# Substitutions in an antibody Fv directed at a bacterial enamine/imine deaminase

Target, a bacterial enamine/imine deaminase: MEFDRELISNGNPMEAVVGFSRAVRVGPFIAVGGTAPVGADGKTVGVGDVAAQTRQCIEIIKAALEQAGSGLHDVVRTRIILTDINNWKAAIDVRKDYFRDVRPVDTIMAIDRFVNPEWLIEIEADAVIADWAG

Starting Fv: VH: DVQLQESGPSLVKPSQTLSLTCSVTGDTSKIGVLSWIRKFPGNRLEYMGFVMYDGFTHYNPSLKSRISITRDTSKNQYYLDLNSVTTEDTATYYCANYQGEYWGQGTLVTVSA VL: DIVLTQSPATLSVTPGNSVSLSCRASQSVNKSLHWYQQKSHESPRLLIKYATKSVSGIPSRFSGSGSGTDFTLSINSVETEDFGMYFCQQSKFLPPTFGGGTKLEIK

The two are predicted to dock like this:
């Protein structure tokens, strides 16, 4: 069986420069890339505020999923990547507001730093369209 | 809301540098990547290049040795320089955000002796 | 560079009728194809983004379809304000490129 492949863009010119997508859908499967808490101007939303940054990341993921014909209800995996593991509770409290009923699998970890030092968090997500008719 | 406006000379002599300014007013947070596009006589549009909020630039290879796009964040202004112009550079020049949602009014630049 | 070929070059239509404008890419641009309208003495106006997505403030009579290499802009029940030039533009590859345009004129 051969699935169609759809590249989802949010208008970031670096997609063409580097060769990546906001999200990729292959049939019912959607991979949403690592998502930093940025606004339309590329500036960090909620500098110093991990809760605000977590909300921004999830809203960007939600928009990408909606572009792909899906939504947060189809998310099966999240990965939360922090720069300070002690922020895990603040990040999880925000995530809970979005995923309480959906309950995707999760990994939470910390790394040394992101490309932009203002980013306290990035989130990636995978989704599967459960009622997809292929 | 956000507004873009091009300004600069309407006449430039061959071999000179064409220099234009794009001024951004209103909600400047809506402009993260600023592009320059030109429309030649005969309705042909050419994408010239862009500059991102962090200063990264990309230029159309057809112009790469002649074009420079820069910005002044304190003035919310973006600049286009096109060196060594010829009559073939006569066009209406636009600034726009990269996604094409916001455009300036355009400014006609004629290259003539 | 990716070449976008628009057809027809000119399309004459009586207001109230529906039309379709074609854009064909020299290689697949997936859905990274956008449509613009440009009336005389005005700047381009984004109508449809990513082949099919509506843009806020654009009348619902404008719709887009297609993926890959073949794209269509449809205008249901053309109004007199719709006459002008229409351009497609791809953003999958750098530099972004525009089609040669379709002129929509009154029949």
């Amino acid at each position: 069986m051969e699935f169609d492949r759809e590249l989802i863009s949010n208008g970031n010119p670096m997609e063409a420069v580097v060769g990546f997508s906001r999200a990729v859908r292959v049939g019912p499967f959607i991979a949403v890339g690592g998502t930093a808490p940025v606004g339309a101007d590329g500036k960090t939303v909620g500098v110093g505020d991990v809760a605000a940054q977590t909300r921004q990341c999830i809203e960007i993921i939600k928009a990408a999923l909606e572009q792909a014909g899906s939504g947060l209800h189809d998310v099966v995996r999240t990965r939360i990547i922090l720069t300070d593991i002690n922020n895990w509770k603040a990040a999880i409290d925000v995530r809970k507001d979005y995923f309480r009923d959906v309950r995707p699998v999760d990994t939470i970890m910390a790394i040394d730093r992101f490309v932009n030092p203002e980013w306290l968090i990035e989130i990636e997500a995978d989704a599967v369209i459960a009622d997809w008719a292929g | 809301d956000v507004q873009l406006q091009e300004s600069g000379p309407s006449l430039v002599k061959p071999s000179q540098t064409l220099s234009l300014t794009c001024s951004v007013t209103g909600d400047t947070s809506k402009i993260g990547v600023l592009s320059w596009i030109r429309k030649f006589p005969g309705n042909r549009l050419e994408y010239m290049g862009f500059v991102m909020y962090d200063g990264f630039t990309h230029y159309n290879p057809s112009l790469k040795s002649r074009i420079s796009i820069t910005r002044d964040t304190s003035k919310n202004q973006y600049y286009l320089d096109l060196n060594s112009v010829t009559t073939e550079d006569t066009a209406t020049y636009y600034c726009a955000n990269y996604q094409g949602e916001y455009w300036g009014q355009g400014t006609l630049v004629t290259v003539s002796a | 560079d990716i070449v976008l070929t628009q057809s027809p070059a000119t399309l004459s239509v009586t207001p109230g009728n529906s039309v379709s404008l074609s854009c064909r890419a020299s290689q697949s641009v997936n859905k990274s194809l956008h449509w613009y309208q440009q009336k005389s003495h005005e700047s381009p106006r984004l109508l449809i983004k990513y082949a099919t997505k509506s843009v806020s403030g654009i009348p619902s009579r404008f719709s887009g379809s297609g993926s890959g290499t073949d794209f269509t802009l449809s205008i249901n029940s053309v109004e007199t304000e719709d006459f002008g030039m229409y351009f497609c533009q791809q953003s999958k590859f750098l530099p972004p490129t525009f089609g040669g345009g379709t002129k929509l004129e009154i029949k």

All structures and binding changes described here were computed from predicted models of each variant, and none was measured.

## The heavy chain around target P13

Step 1, V to T at position H:33, gave a predicted gain in affinity. (H: and L: mark the antibody's heavy and light chains, each numbered sequentially, and unprefixed residues belong to the target.) In CDR-H1, valine and threonine both lay against P13. Threonine keeps the branched shape of valine while replacing a methyl group with a hydroxyl, but the unchanged contact did not explain the gain. The variant became the incumbent, the best design so far and the basis for further substitutions.

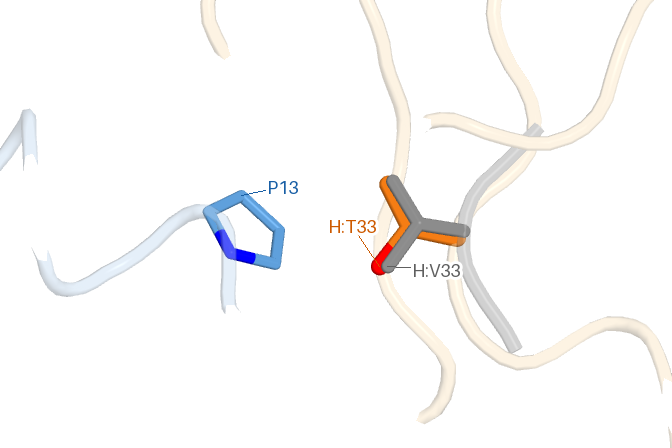
V to T at H:33 beside P13, with the old side chain in gray, the new one in orange and the target in blue. Here and below, any dashes link polar atoms that lie close in one sampled model; a bond that most other predictions lack is treated as absent in the text.

Step 2 combined S to E at position H:29 with Y to Q at position H:98, and predicted affinity was far lower. In the incumbent, H:S29 had formed a backbone-to-backbone hydrogen bond with D41, and H:Y98 in CDR-H3 had covered G11 and P13. The variant could not be placed reliably on the target. Either a new carboxylate near D41 or the missing aromatic ring could have been responsible. Neither substitution was kept.

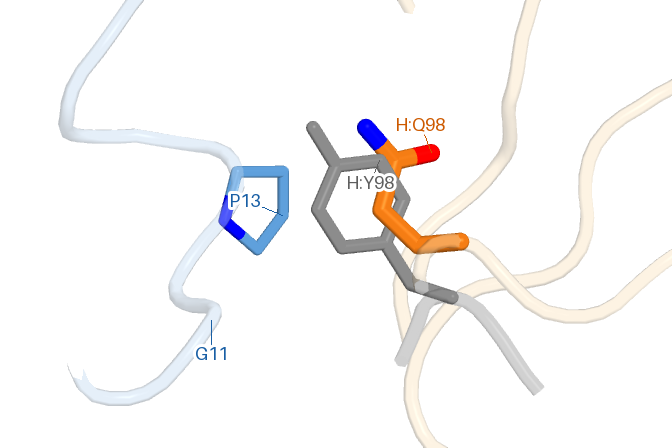
Y to Q at H:98, shown with G11 and P13.

## CDR-L3 and target L7

Predicted affinity increased in step 3, with K to M at position L:92. The lysine had only grazed L7 and A16, whereas methionine settled against L7. Nearby, L:N30 gained hydrogen bonds to the backbone of R5 and L7. A flexible, uncharged side chain probably suited the leucine better than one ending in a charge, and may have let CDR-L1 engage this strand more closely. The substitution was carried forward.

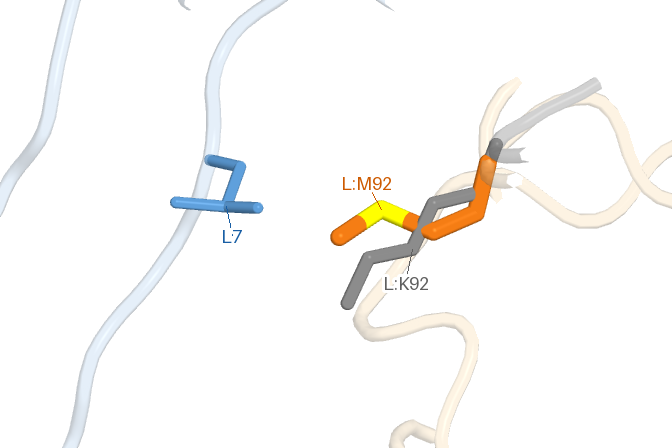
K to M at L:92, next to L7.

## CDR-H1 and CDR-H2

Step 4 paired L to V at position H:34 with H to Y at position H:58, and the variant was expected to be a stronger binder. Neither position touched the target consistently, before or after. An indirect effect on the shape of the loops was possible, but the contacts offered no explanation, and neither substitution could be credited alone. Both entered the incumbent.

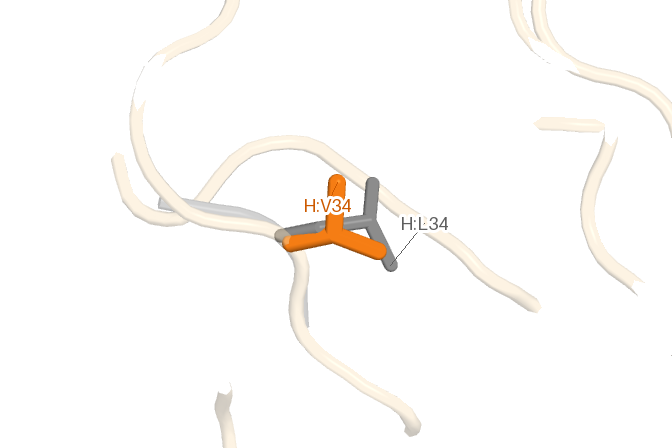
L to V at H:34, with no target residue close enough to be drawn.

In step 5, Y to L at position H:53 produced a predicted loss. The tyrosine had rested on G42, while leucine contacted K43 instead, and the hydrogen bond from L:K53 to the Q67 backbone disappeared. Glycine leaves the backbone exposed, and a flat ring probably covered it better than a branched aliphatic group could. The tyrosine was retained.

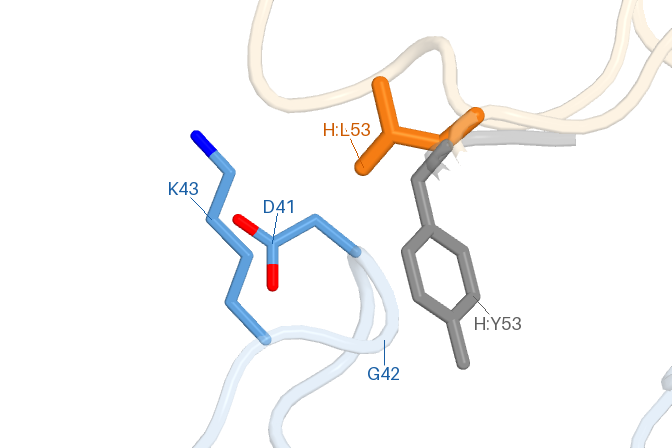
Y to L at H:53, shown with D41, G42 and K43.

Step 6, S to A at position H:29, left predicted affinity about the same. In this incumbent the serine only brushed A40 and D41, and alanine kept a faint contact with D41. The hydroxyl therefore seemed to contribute little, and the incumbent stood.

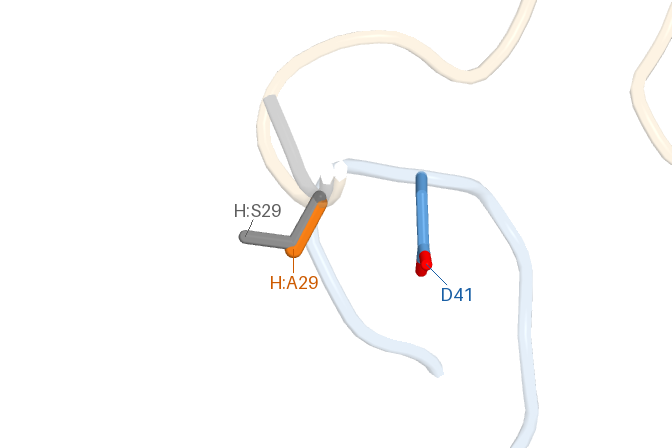
S to A at H:29, near D41.

A large predicted loss followed in step 7, from F to K at position H:50. The phenylalanine had been one of several side chains surrounding P13, and with lysine no dependable binding arrangement emerged. The substitution probably both removed a nonpolar face from the proline and put a charge where it was poorly solvated. It was discarded.

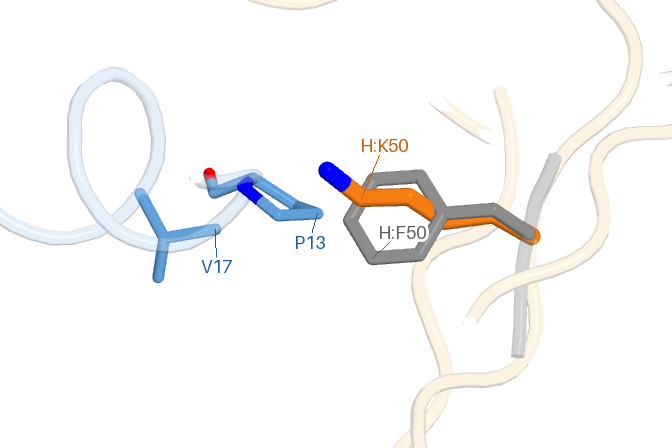
F to K at H:50, with the variant laid onto the earlier design's pose beside P13 and V17.

## Contacts along target S9 to P13

Step 8 made two substitutions, F to D at position H:50 and Y to F at position L:50, and predicted affinity fell sharply. The aspartate lost the contact with P13. In CDR-L2, phenylalanine still leaned on S9 but, lacking a hydroxyl, gave up the tyrosine's hydrogen bonds to S9 and the G11 backbone. The bond from L:K53 to Q67 was also lost. Step 7 suggested that a charge at H:50 could account for much of the damage, so the cost at L:50 remained uncertain. The pair was rejected.

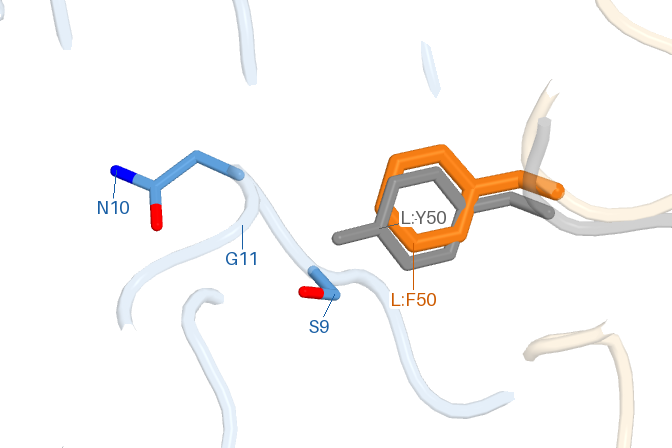
Y to F at L:50, shown with S9, N10 and G11.

With Y to L at position H:98, the step 9 variant was expected to be a much weaker binder. Leucine still reached P13 but no longer covered G11. Losses extended to the contacts of H:T33 with P13 and H:Q99 with G11, and to the L:K53 hydrogen bond. The broad tyrosine ring apparently spanned both target residues and steadied its neighbors, a reading also consistent with step 2. H:Y98 stayed.

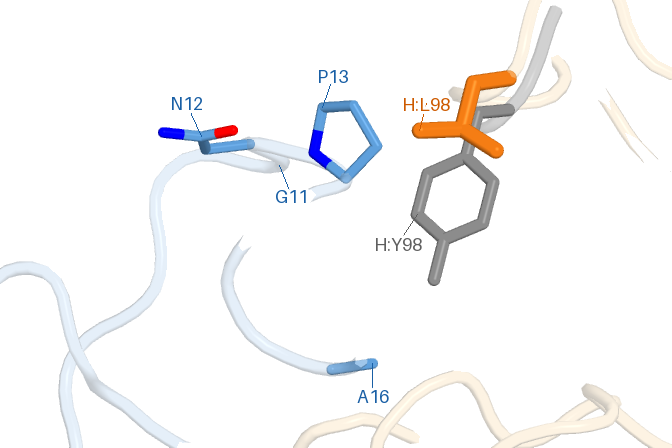
Y to L at H:98, shown with G11, N12, P13 and A16.

Predicted affinity was essentially unchanged in step 10, after Q to E at position H:99. Glutamate preserved the contact with G11 but not the hydrogen bond to its backbone, in keeping with the loss of the amide donor. That bond seemed dispensable, or its loss was offset in some unseen way. The glutamine was kept.

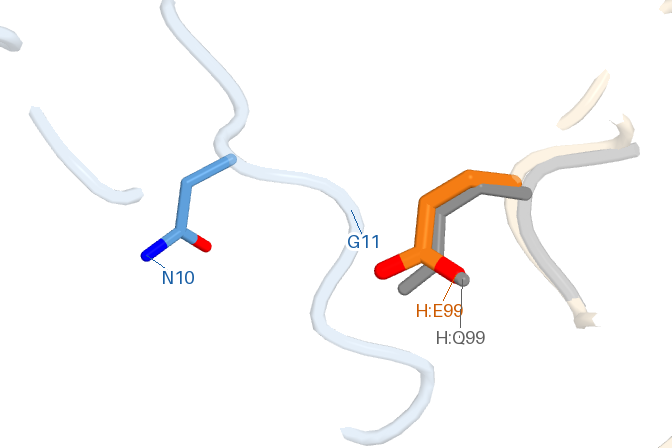
Q to E at H:99, beside N10 and G11.

Step 11, T to F at position H:33, lowered predicted affinity. Phenylalanine touched P13 as threonine had, but H:Y53 came away from G42 and H:Y98 from G11. Since valine and threonine had both fitted here, the ring was probably too bulky and displaced adjacent contacts. Threonine remained in the incumbent.

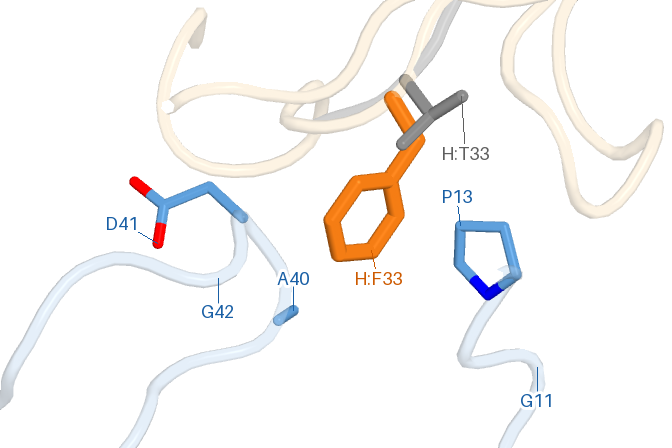
T to F at H:33, shown with G11, P13, A40, D41 and G42.

## The target loop from A40 to K43

In step 12, Y to R at position H:53 and S to I at position L:91 together gave a predicted loss. Arginine left G42 and lay against K43, bringing two positive charges together. Isoleucine, like serine, made only glancing contact with A16, and H:Q99 no longer rested on G11. The missing ring and charge repulsion were plausible causes, although L:I91 was not tested separately. Neither was adopted.

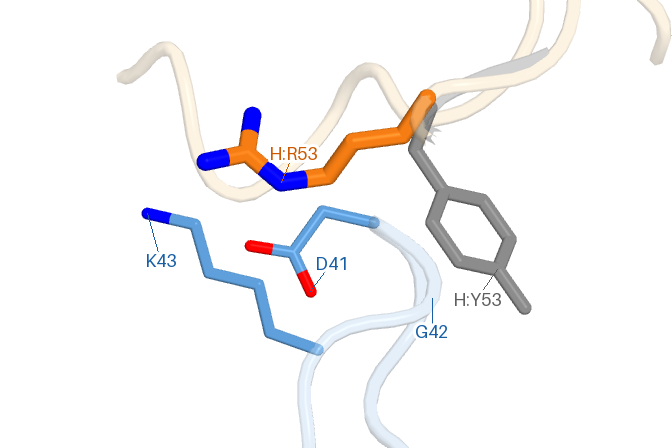
Y to R at H:53, shown with D41, G42 and K43.

Predicted affinity decreased in step 13, which joined G to Y at position H:32 with K to S at position L:53. The glycine had scarcely reached D41. The new tyrosine lay across D41 and G42, but H:Y53 lost G42 and H:Y98 lost G11, so the added ring may have displaced existing contacts. The shorter serine lost the lysine's hydrogen bond to the Q67 backbone. The two effects could not be separated, and the incumbent was unchanged.

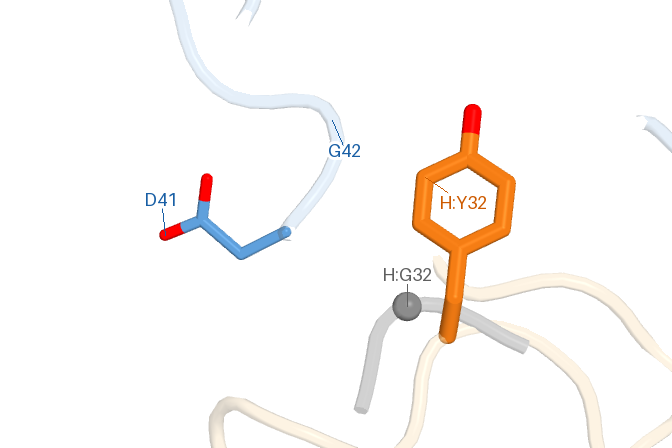
G to Y at H:32, next to D41 and G42.

## The helical residues M14, A16, V17 and Q67

Step 14 introduced F to W at position H:56 and L to Y at position L:94, yielding a variant expected to bind more weakly. Tryptophan failed to hold the phenylalanine's contacts with M14 and V17, while tyrosine met A16 and V17 as leucine had. H:F50 and H:Y58 picked up V17, but H:Y98 and H:Q99 lost their contact with G11, and the L:K53 hydrogen bond broke. The two larger side chains may have shifted the Fv on the helix. Both were dropped.

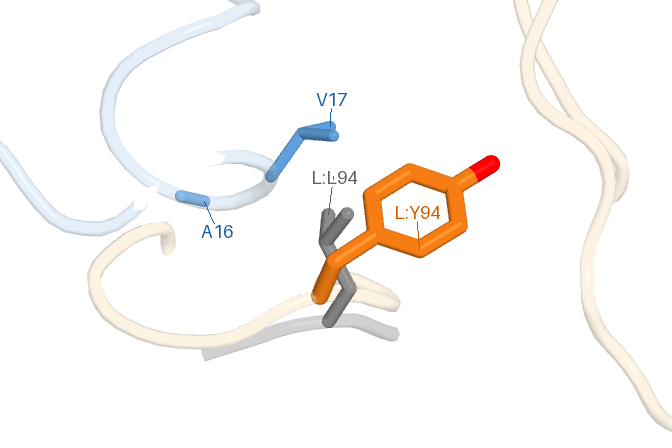
L to Y at L:94, beside A16 and V17.

K to E at position L:53, in step 15, made no appreciable difference to predicted affinity. Lysine had bonded to the backbone of Q67, and glutamate formed a hydrogen bond with Q67 as well. Because the glutamine is neutral and offers both donors and acceptors, a long polar side chain of either charge could apparently serve. The lysine was left in place.

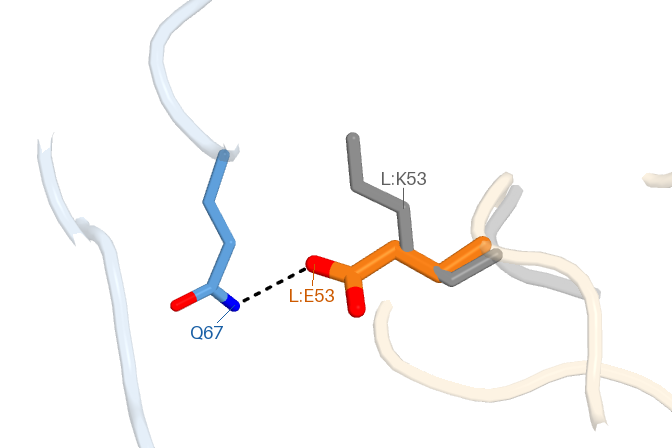
K to E at L:53, next to Q67.

## The heavy-chain edge near D41

Step 16 coupled Y to A at position H:53 with L to S at position L:94, and predicted affinity was lower. Alanine lost G42 and merely skimmed D41, while serine kept only slight contact with A16 and V17. H:F56 lost V17, H:Q99 lost its contact with G11, and L:N30 lost its bond to R5. New contacts from H:F50 and H:Y58 to V17 and a further bond from L:K53 to Q67 did not compensate. Shortening both side chains probably removed useful surface, in unknown proportions. The pair was not retained.

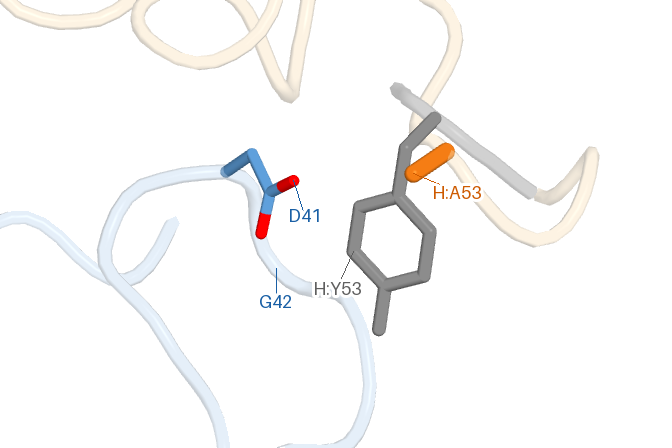
Y to A at H:53, shown with D41 and G42.

Step 17, S to T at position H:29, was neutral for predicted affinity. Both residues sat at the fringe of A40 and D41. As with alanine, a small uncharged side chain was tolerated without evident benefit, and serine was kept.

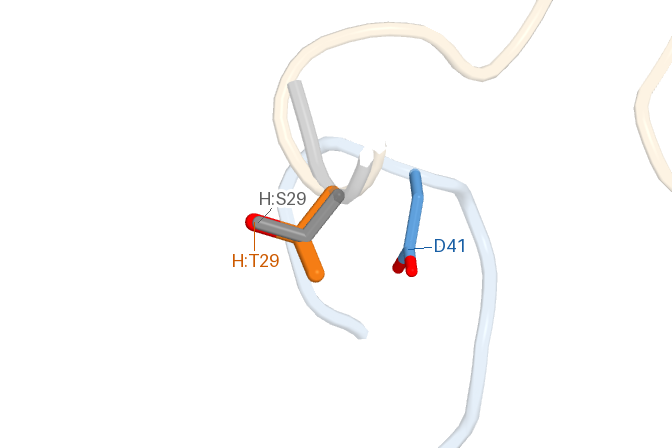
S to T at H:29, near D41.

## The interface as a whole

The best design was the incumbent from step 4, carrying H:T33, H:V34, H:Y58 and L:M92. Its predicted affinity was far higher than that of the starting Fv, and its interface was modelled with confidence.

Final Fv: VH: DVQLQESGPSLVKPSQTLSLTCSVTGDTSKIGTVSWIRKFPGNRLEYMGFVMYDGFTYYNPSLKSRISITRDTSKNQYYLDLNSVTTEDTATYYCANYQGEYWGQGTLVTVSA VL: DIVLTQSPATLSVTPGNSVSLSCRASQSVNKSLHWYQQKSHESPRLLIKYATKSVSGIPSRFSGSGSGTDFTLSINSVETEDFGMYFCQQSMFLPPTFGGGTKLEIK

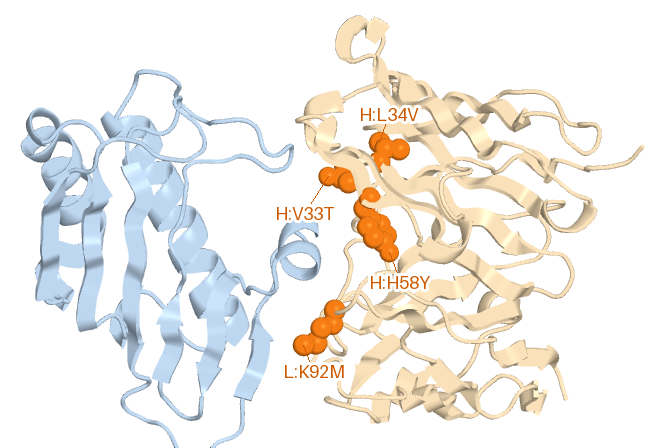
The whole final complex, with the target in pale blue, the binder in pale orange and the side chains that differ from the start as orange spheres.

The predictions favored a close enclosure of P13, with aromatic rings at H:50 and H:98 and a small residue, best threonine, at H:33. H:M52 completed this site but was never varied. Around it, the preferred design had tyrosine at H:53 over G42, methionine at L:92 against L7, and nonpolar H:F56 and L:L94 on the helix bearing M14, A16 and V17. Hydrogen bonds from L:N30 and L:Y50 reached the stretch from R5 to G11, though their separate worth was not established. H:V34 and H:Y58 were favored as a pair, while H:29, H:99 and L:53 tolerated some substitutions without predicted gain.

The predictions argued most strongly against a charge at H:50 and loss of the ring at H:98. They also disfavored bulk at H:33 and replacement of H:Y53. On the weaker evidence of paired substitutions, they counted against a positive charge beside K43, a large residue at H:32, and changes of size at H:56 and L:94.